The chemical problem at this site was how to cover a mixed surface, where aromatic and aliphatic side chains on helices lie beside polar groups and a glycine-rich loop. A binder has to bury the greasy parts without leaving polar atoms short of partners. The target was a DUF305 domain-containing protein from Actinomycetes.

Target sequence: MVPVDGGAAQVGGVSTSYNGWDTAMIVWLAPHDAVAGQMAGLAATRSRNSTVRAIAAATDTETQDRYLTLSRFATAWGQPAPSTDPDAASGHDHGGGTSESTNIDQLQKAPAAGFDKLFLTLMIGHHKAALPIARAAIDNGTNPQDKAFAAQVLSSQQAEITQMQKALAAL

The starting design was a 64-residue minibinder that met the target mainly through two helices: MSEEEFEEFLEEFARPLRREFAAYLRDQLGASPERQDEYLNRMAERIAKAEGMDSSLYERYLRR

The two are predicted to dock like this:
């Protein structure tokens, strides 16, 4: 149902009223989170450090849960499901190092010695890149569910950065 | 959202976000300026598609 007045109309508990900042949140975050999930998958198989493995498991769960939320927003707004493809270039870019999938490539190539340090280093930077995306939606979005979701993302990403910085220092 | 609203979004609100994300692409991922522009233009295109806008509008604004 598409509301004509834009007020309280909801689809799946999400207001159908939104702006370009709300759209940017789900379009930018979906592929960003997909990379974090893939990094977490590598750590789950490669790391023997119990703290790193716990961080990876939590990240895997969080990114899956967040995608369900992003999909609900897209549905309420009459948009296609947001793409999880981290390669933003027109489909055929073979140049490596230009997309977030470079984080995946770096981890895949890492030797066993140093894998945990590289994982935490890259994931901290990856989390930091999500902060301005979330802040923009908080400050400029008009969808109340997206703004609340963005606030939750900002808070959890900051806490996880601190957690990972401590883990990195303890290596 | 209208085409005019989308252009205003690109001009006034998305540029700082674009700048911070470009820094991430450069500093952590080693992306060349050309690859940064390509990535950011594709993201703008995805936003435009989600909004039902003509994707050619934002290439001009994002290159500034």
């Amino acid at each position: 149902m598409v509301p004509v007045d834009g007020g309280a109309a909801q689809v799946g508990g999400v207001s159908t009223s939104y702006n370009g900042w709300d759209t940017a949140m789900i379009v930018w975050l979906a592929p960003h989170d997909a990379v974090a999930g893939q990094m977490a998958g590598l750590a789950a198989t490669r790391s023997r450090n119990s703290t790193v493995r716990a961080i990876a498991a939590a990240t895997d769960t969080e990114t899956q849960d967040r995608y369900l939320t992003l999909s609900r927003f897209a549905t309420a707004w009459g948009q296609p499901a947001p793409s999880t493809d981290p390669d933003a270039a027109s489909g055929h870019d073979h140049g490596g190092g230009t997309s977030e999938s470079t984080n995946i490539d770096q981890l895949q190539k890492a030797p066993a010695a140093g894998f945990d340090k590289l994982f935490l280093t890259l994931m901290i930077g990856h989390h930091k890149a999500a902060l301005p995306i979330a802040r923009a939606a908080i400050d400029n979005g008009t969808n109340p569910q997206d703004k609340a979701f963005a606030a939750q993302v900002l808070s959890s990403q900051q806490a996880e950065i601190t957690q990972m910085q401590k883990a990195l220092a303890a290596l | 959202m209208s085409e005019e609203e989308f252009e205003e979004f690109l001009e006034e609100f998305a540029r700082p976000l674009r700048r911070e994300f470009a820094a991430y692409l450069r500093d952590q991922l080693g992306a060349s300026p050309e690859r940064q522009d390509e990535y950011l233009n594709r993201m703008a295109e995805r936003i435009a598609k989600a909004e039902g806008m003509d994707s050619s509008l934002y290439e001009r604004y994002l290159r500034r």

All structures were computed, and each change in binding reflects a prediction about the modelled interface, with nothing measured. Every round mutated the current lead, the best binder to that point.

In the first round the binder received glycine in place of Arg42, leucine in place of Met43 and methionine in place of Glu51, and predicted binding improved. All three lay on the second helix. Glu51 had hydrogen-bonded to target Thr23, whereas methionine spread across target Tyr18, Asn19, Gly20 and Thr23. Gly42 gave up most contact with the target loop at Ala88 to Ser90, and Leu43 stayed on target Trp28. The wider nonpolar cover may have helped, though no mutation was isolated. This variant became the current lead.

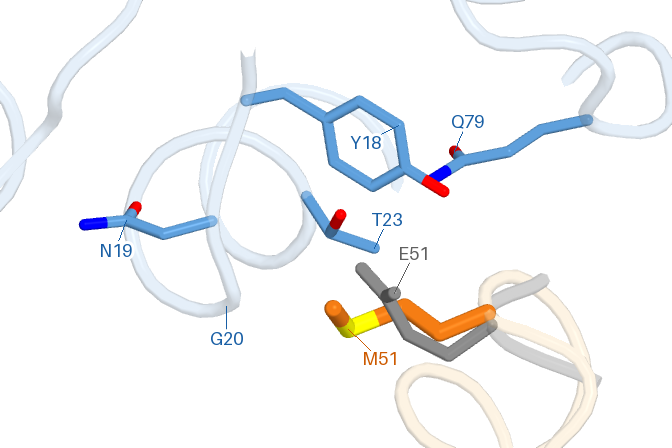
Methionine in place of Glu51 near target Tyr18, Asn19, Gly20 and Thr23, with the old side chain gray, the new one orange and target residues blue. Throughout, dashed lines are the polar contacts of just the one model drawn; the text follows the consensus of the predictions, so the two can differ.

The next variant had glutamine in place of Pro16, and its computed binding was stronger than the current lead's. Proline had made no steady contact from the first helix, while glutamine lay against target Trp21. Losing proline also restores a backbone amide hydrogen, which may have steadied the helix. The mutation was kept.

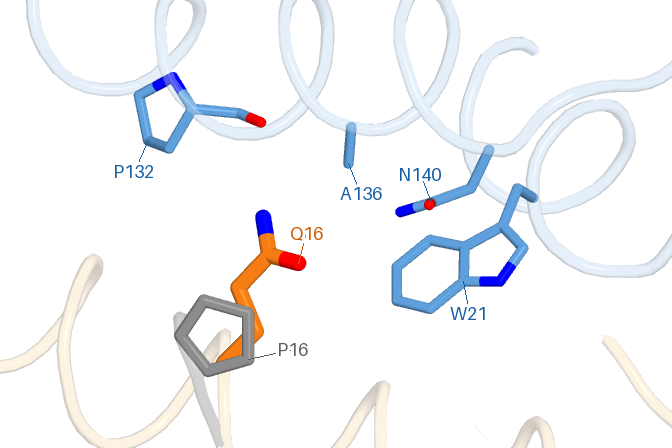
Glutamine in place of Pro16, beside target Trp21, Pro132, Ala136 and Asn140.

With methionine in place of Ala31, predicted binding came out about equal to the current lead's. This residue, in the loop between the binder's helices, moved from target Thr98 to Glu100, while binder Tyr24 lost its hydrogen bond to that glutamate. Gains and losses apparently cancelled, and alanine stayed.

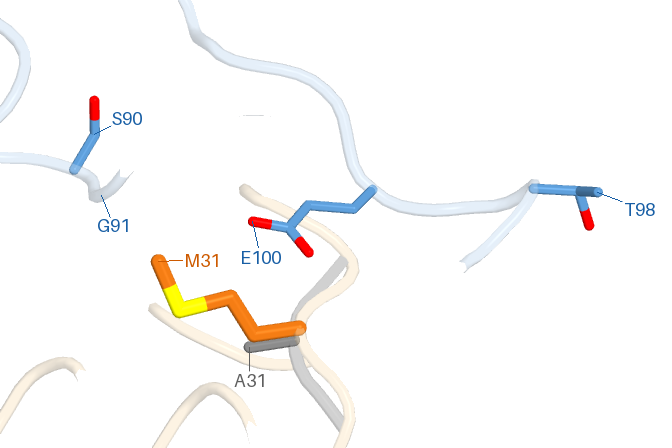
Methionine in place of Ala31, near target Thr98 and Glu100.

Relative to the current lead, serine in place of Met1, leucine in place of Phe13 and tyrosine in place of Ile47 greatly weakened the modelled association. No reliable binding arrangement emerged. Met1 had lacked steady contacts, but Phe13 had rested on target Trp21 and Ala24, and Ile47 on target Thr23, Ala24 and Val27. Reshaping two neighbouring hydrophobic contacts probably spoiled the fit.

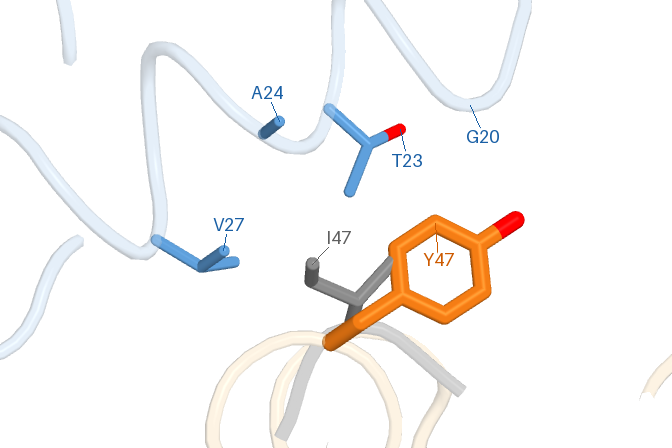
Tyrosine in place of Ile47, with target Gly20, Thr23, Ala24 and Val27.

With lysine in place of Phe13 and glutamate in place of Gln36, the binder was expected to bind far less tightly. Again it could not be placed with confidence. Gln36 had no steady partner, so suspicion fell on putting a charge where phenylalanine had covered target Trp21 and Ala24.

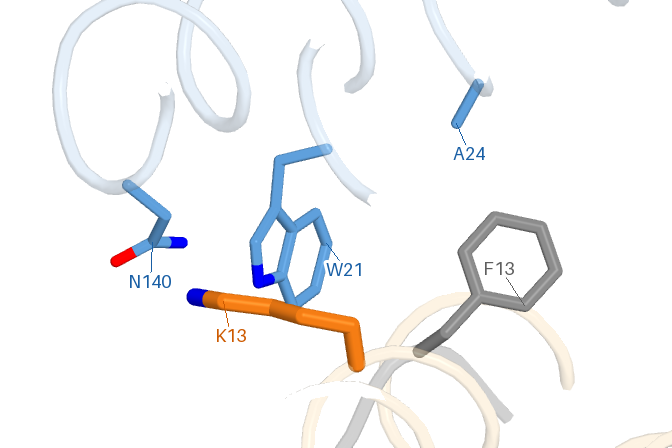
Lysine in place of Phe13, overlaid on the earlier pose near target Trp21, Ala24 and Asn140.

When tyrosine in place of Phe13, leucine in place of Glu20 and glutamine in place of Arg35 were introduced, predicted binding weakened. Tyrosine kept target Trp21 but lost Ala24, Leu20 still met target Pro132, and Gln35 only grazed the target loop where arginine had touched Gly96. The added hydroxyl may have suited this nonpolar patch poorly, but its effect was not separable.

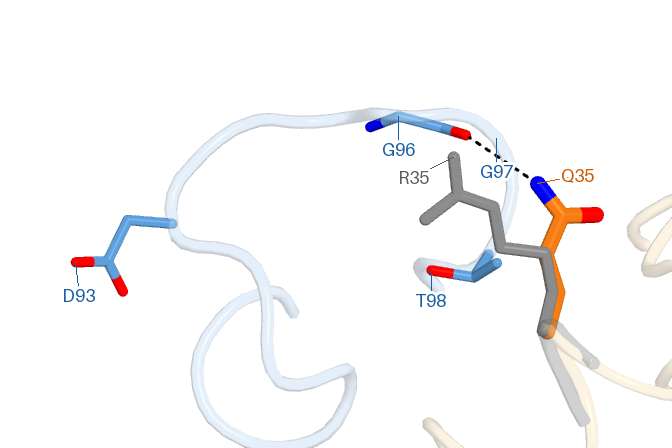
Glutamine in place of Arg35, near target Asp93, Gly96, Gly97 and Thr98.

A variant with alanine in place of Glu38 and serine in place of Ala50 was computed to bind on par with the current lead. Position 38 only brushed the target loop in either form, and serine traded alanine's packing on target Gln79 for several glancing contacts. Neither mutation was retained.

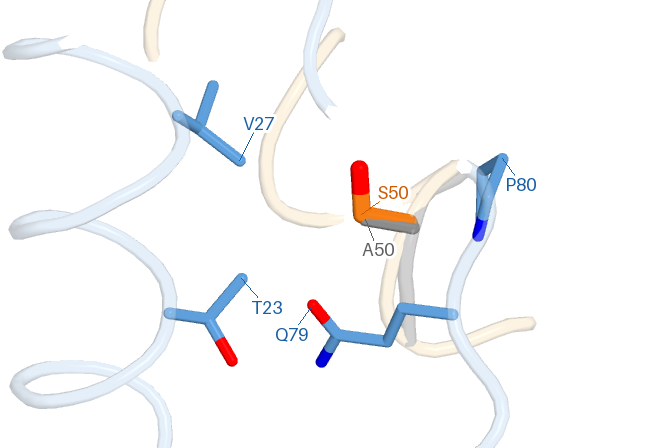
Serine in place of Ala50, among target Thr23, Val27, Gln79 and Pro80.

With glutamate in place of Gln28, methionine in place of Ala31 and leucine in place of Met51, predicted binding came out far weaker. The binder shifted on the target. Gln28 had hydrogen-bonded to target Asn103 and the Leu122 backbone, whereas glutamate paired with target Lys128. Met31 made only faint loop contacts, and Leu51 held just target Thr23. A carboxylate cannot donate a hydrogen bond to a backbone carbonyl, which plausibly contributed.

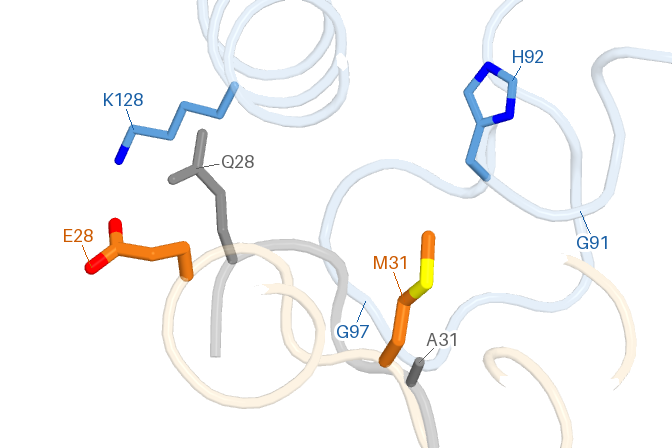
Glutamate in place of Gln28 and methionine in place of Ala31, near target Gly97 and Lys128, with the old binder overlaid on the new pose.

Against the current lead, methionine in place of Phe21, histidine in place of Leu25 and asparagine in place of Ile47 sharply weakened the computed association. The model found no dependable placement. Phe21 had covered target Trp28, Pro132 and Ile133, while Leu25 had no steady contact. Asparagine offered a polar amide where isoleucine had met target Ala24 and Val27, a likely cost, though any of the three could have mattered.

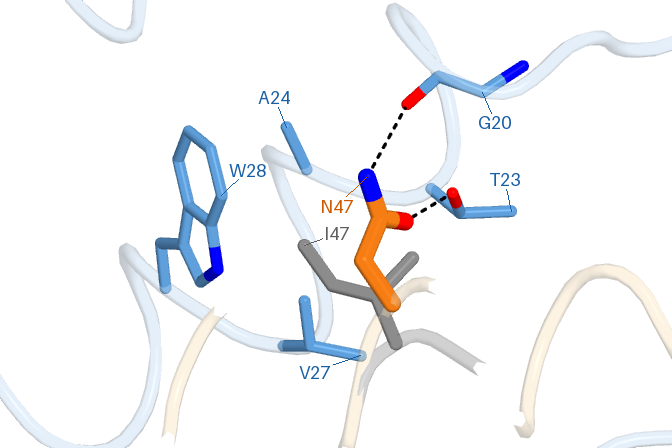
Asparagine in place of Ile47, near target Thr23, Ala24, Val27 and Trp28.

With alanine in place of Gln28, glutamate in place of Leu29 and glutamine in place of Ala50, much looser binding was expected. The complex was too uncertain to assign new contacts. Alanine could not supply Gln28's hydrogen bonds, and glutamate put a negative charge where leucine had lain along target Thr98, Ser99 and the acidic Glu100. Glutamine also added bulk near target Gln79.

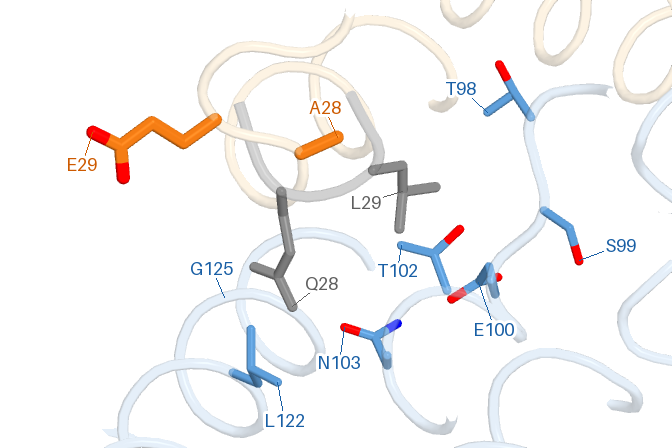
Alanine in place of Gln28 and glutamate in place of Leu29, overlaid on the earlier pose near target Glu100, Asn103 and Leu122.

Once the binder carried glycine in place of Phe9 and arginine in place of Leu29, predicted binding fell steeply. Phe9 had covered target Gly20 and Trp21, and Leu29 the target loop from Thr98 to Glu100. Neither replacement held a steady contact, and the binder shifted, perhaps because its first helix had lost support at both ends.

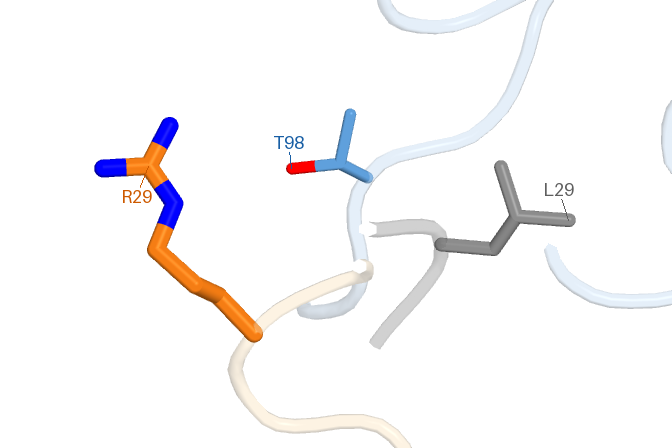
Arginine in place of Leu29 near target Thr98, with the old binder overlaid on the new pose.

For the variant with tyrosine in place of Gln28, glutamate in place of Arg35 and aspartate in place of Glu38, modelled binding matched the current lead's. Tyrosine preserved both hydrogen bonds, to target Asn103 and the Leu122 backbone, and added contact with target His126. However, binder Tyr24 lost contacts in the same area. Glu35 moved onto target His94, and Asp38 sat near the like-charged target Asp93. The lead was unchanged.

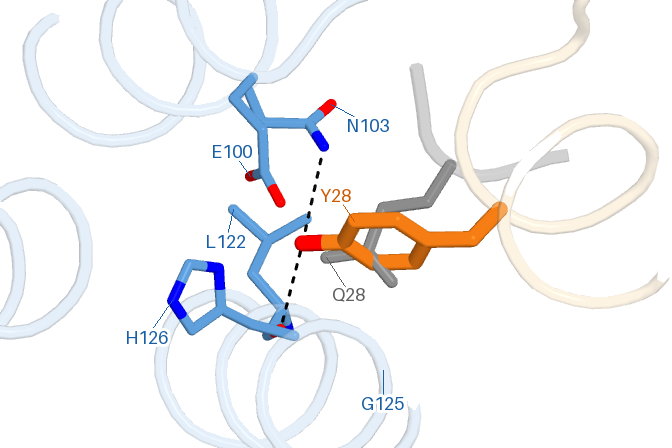
Tyrosine in place of Gln28, with target Asn103, Leu122, Gly125 and His126.

With glutamine in place of Glu20 and leucine in place of Phe21, computed binding came out about the same. Gln20 stayed on target Pro132. Leucine reached only target Ala129, giving up phenylalanine's partners, while binder Tyr39 gained a hydrogen bond to target Glu100. The contacts did not clearly explain this tolerance, and the pair was dropped.

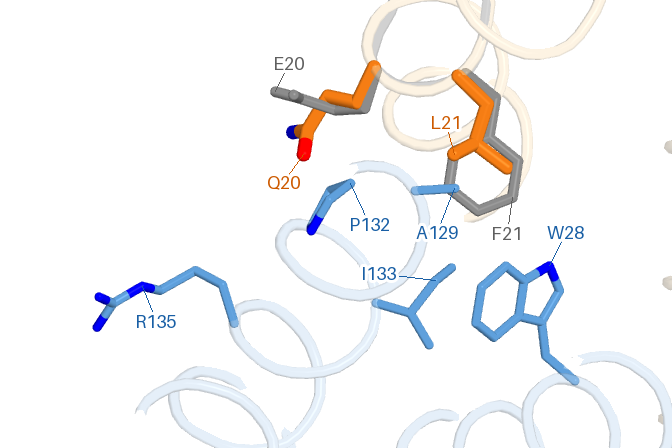
Leucine in place of Phe21 and glutamine in place of Glu20, near target Trp28, Ala129, Pro132 and Ile133.

Relative to the current lead, arginine in place of Gln16 and glutamate in place of Arg35 left the predicted association essentially unaltered. Arginine kept target Trp21, reached Ala136 and formed a salt bridge with Asp139, while Glu35 loosened contact with target Gly96. Exposed salt bridges compete with water, which may be why nothing was gained. Both were set aside.

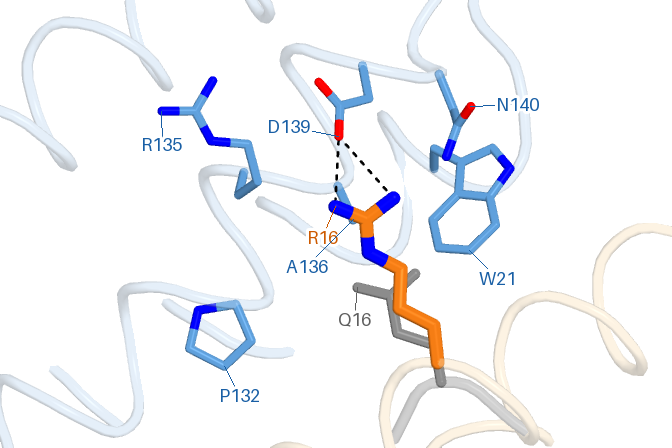
Arginine in place of Gln16, near target Trp21, Ala136 and Asp139.

With leucine in place of each of Gln16, Glu38 and Met51, the binder was expected to bind about as tightly. Leu16 and Leu38 only skimmed the target, and Leu51 retained target Tyr18 and Thr23. The lead stayed as it was. Since arginine and leucine were both tolerated at binder position 16, the earlier gain there may have come mainly from removing proline.

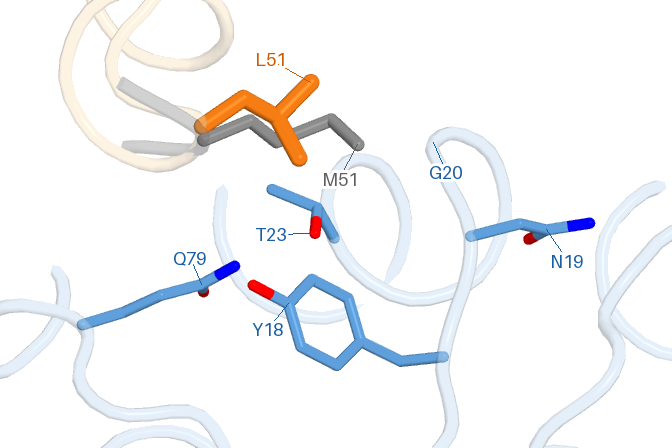
Leucine in place of Met51, near target Tyr18, Asn19, Gly20 and Thr23.

When tryptophan in place of Phe21 and alanine in place of Glu45 were introduced, predicted binding improved. The indole kept target Trp28 and Ile133, exchanged Pro132 for Ala129, and hydrogen-bonded to the Ala129 backbone, which phenylalanine's ring cannot do. Binder Phe13 also reached target Ile133. Position 45 had no steady contact in either form, making tryptophan the likelier cause, although alanine may have favored the helix. This became the current lead.

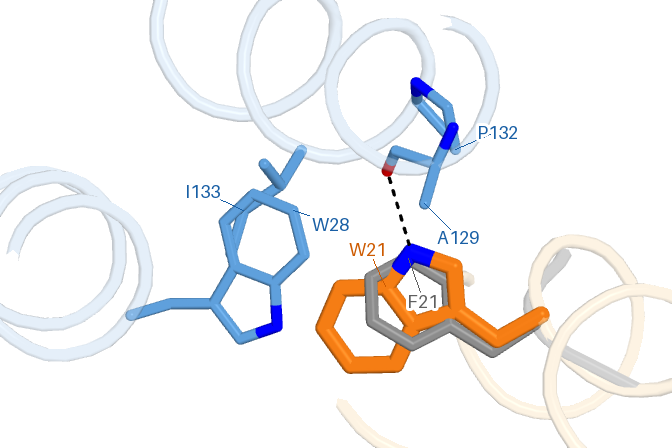
Tryptophan in place of Phe21, with target Trp28, Ala129, Pro132 and Ile133.

The variant with threonine in place of Leu25 showed weaker computed binding than the current lead. Leucine had only grazed target Thr98, yet with threonine, binder Trp21 lost target Ile133, binder Tyr24 lost target Gly125, and binder Gln28 lost its hydrogen bond to target Asn103. Leucine probably supported these neighbours, and beta-branched threonine is less suited to a helix.

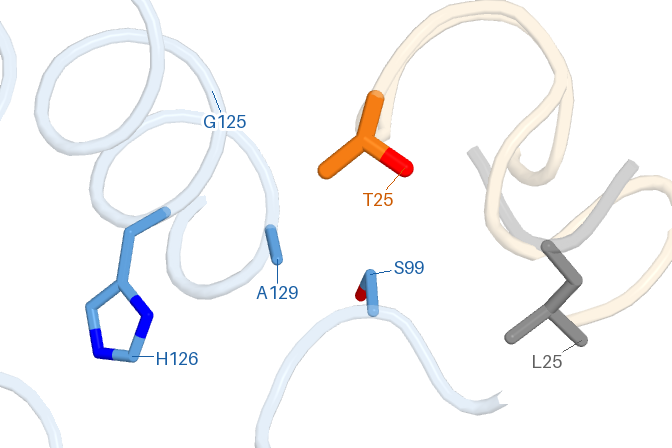
Threonine in place of Leu25 near target Ser99, Gly125, His126 and Ala129, with the old binder overlaid on the new pose.

With asparagine in place of Gln28 and glutamate in place of Arg46, predicted binding came out weaker. Asparagine, one carbon shorter, made none of glutamine's steady contacts. Glutamate stayed on target Ala88 but lost arginine's hydrogen bonds to the target Val27 and Ala88 backbone. Either loss could have accounted for the decline.

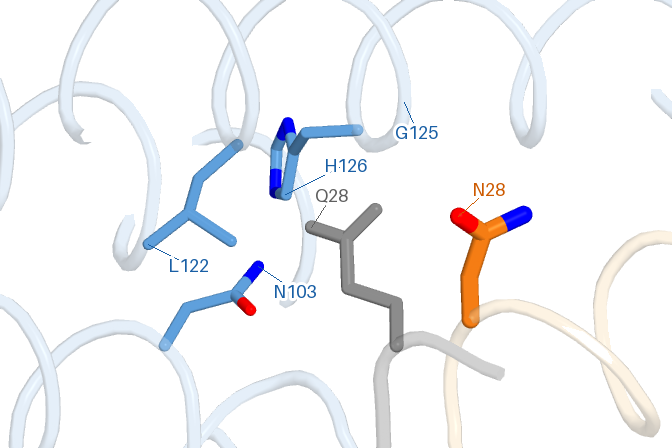
Asparagine in place of Gln28, near target Asn103, Leu122, Gly125 and His126.

The best design overall carried Gln16, Trp21, Gly42, Leu43, Ala45 and Met51. Its interface was modelled with confidence, and it was predicted to bind far better than the starting design.

Final sequence: MSEEEFEEFLEEFARQLRREWAAYLRDQLGASPERQDEYLNGLAARIAKAMGMDSSLYERYLRR

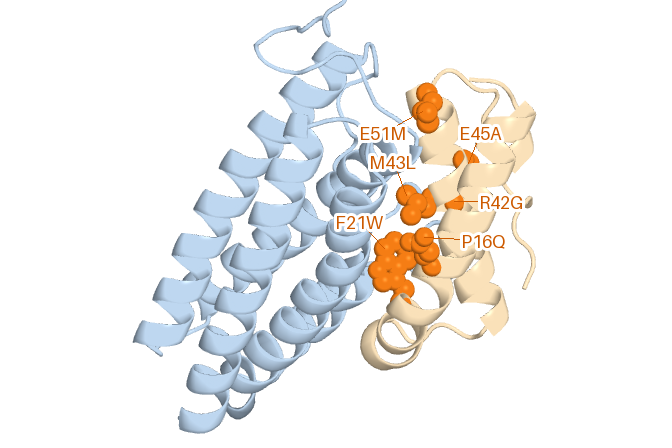
The final complex, with the target pale blue, the binder pale orange and side chains that differ from the start as orange spheres.

The predictions favored a hydrophobic face with a few well-placed hydrogen bonds. On the binder's first helix, this meant phenylalanines at 9 and 13 over target Trp21, tryptophan at 21 against target Trp28, Ala129 and Ile133, and leucine at 29 along the target loop. Binder Tyr24 bonded to target Asn103, and position 28 suited a donor long enough to reach target Asn103 and Leu122, either glutamine or tyrosine. On the second helix, the favored design placed Tyr39 and Leu43 at target Trp28, Arg46 at the target backbone, Ile47 on target Ala24 and Val27, and Met51 by target Tyr18 and Thr23.

Single mutations argued against proline at binder position 16 and threonine at 25. Less certainly, because they came in combinations, the predictions disfavored replacing Phe9, Phe13 or Ile47, putting charge at 29, and using short or acidic side chains at 28. The changes tried at peripheral positions 31, 35 and 38 brought no predicted gain.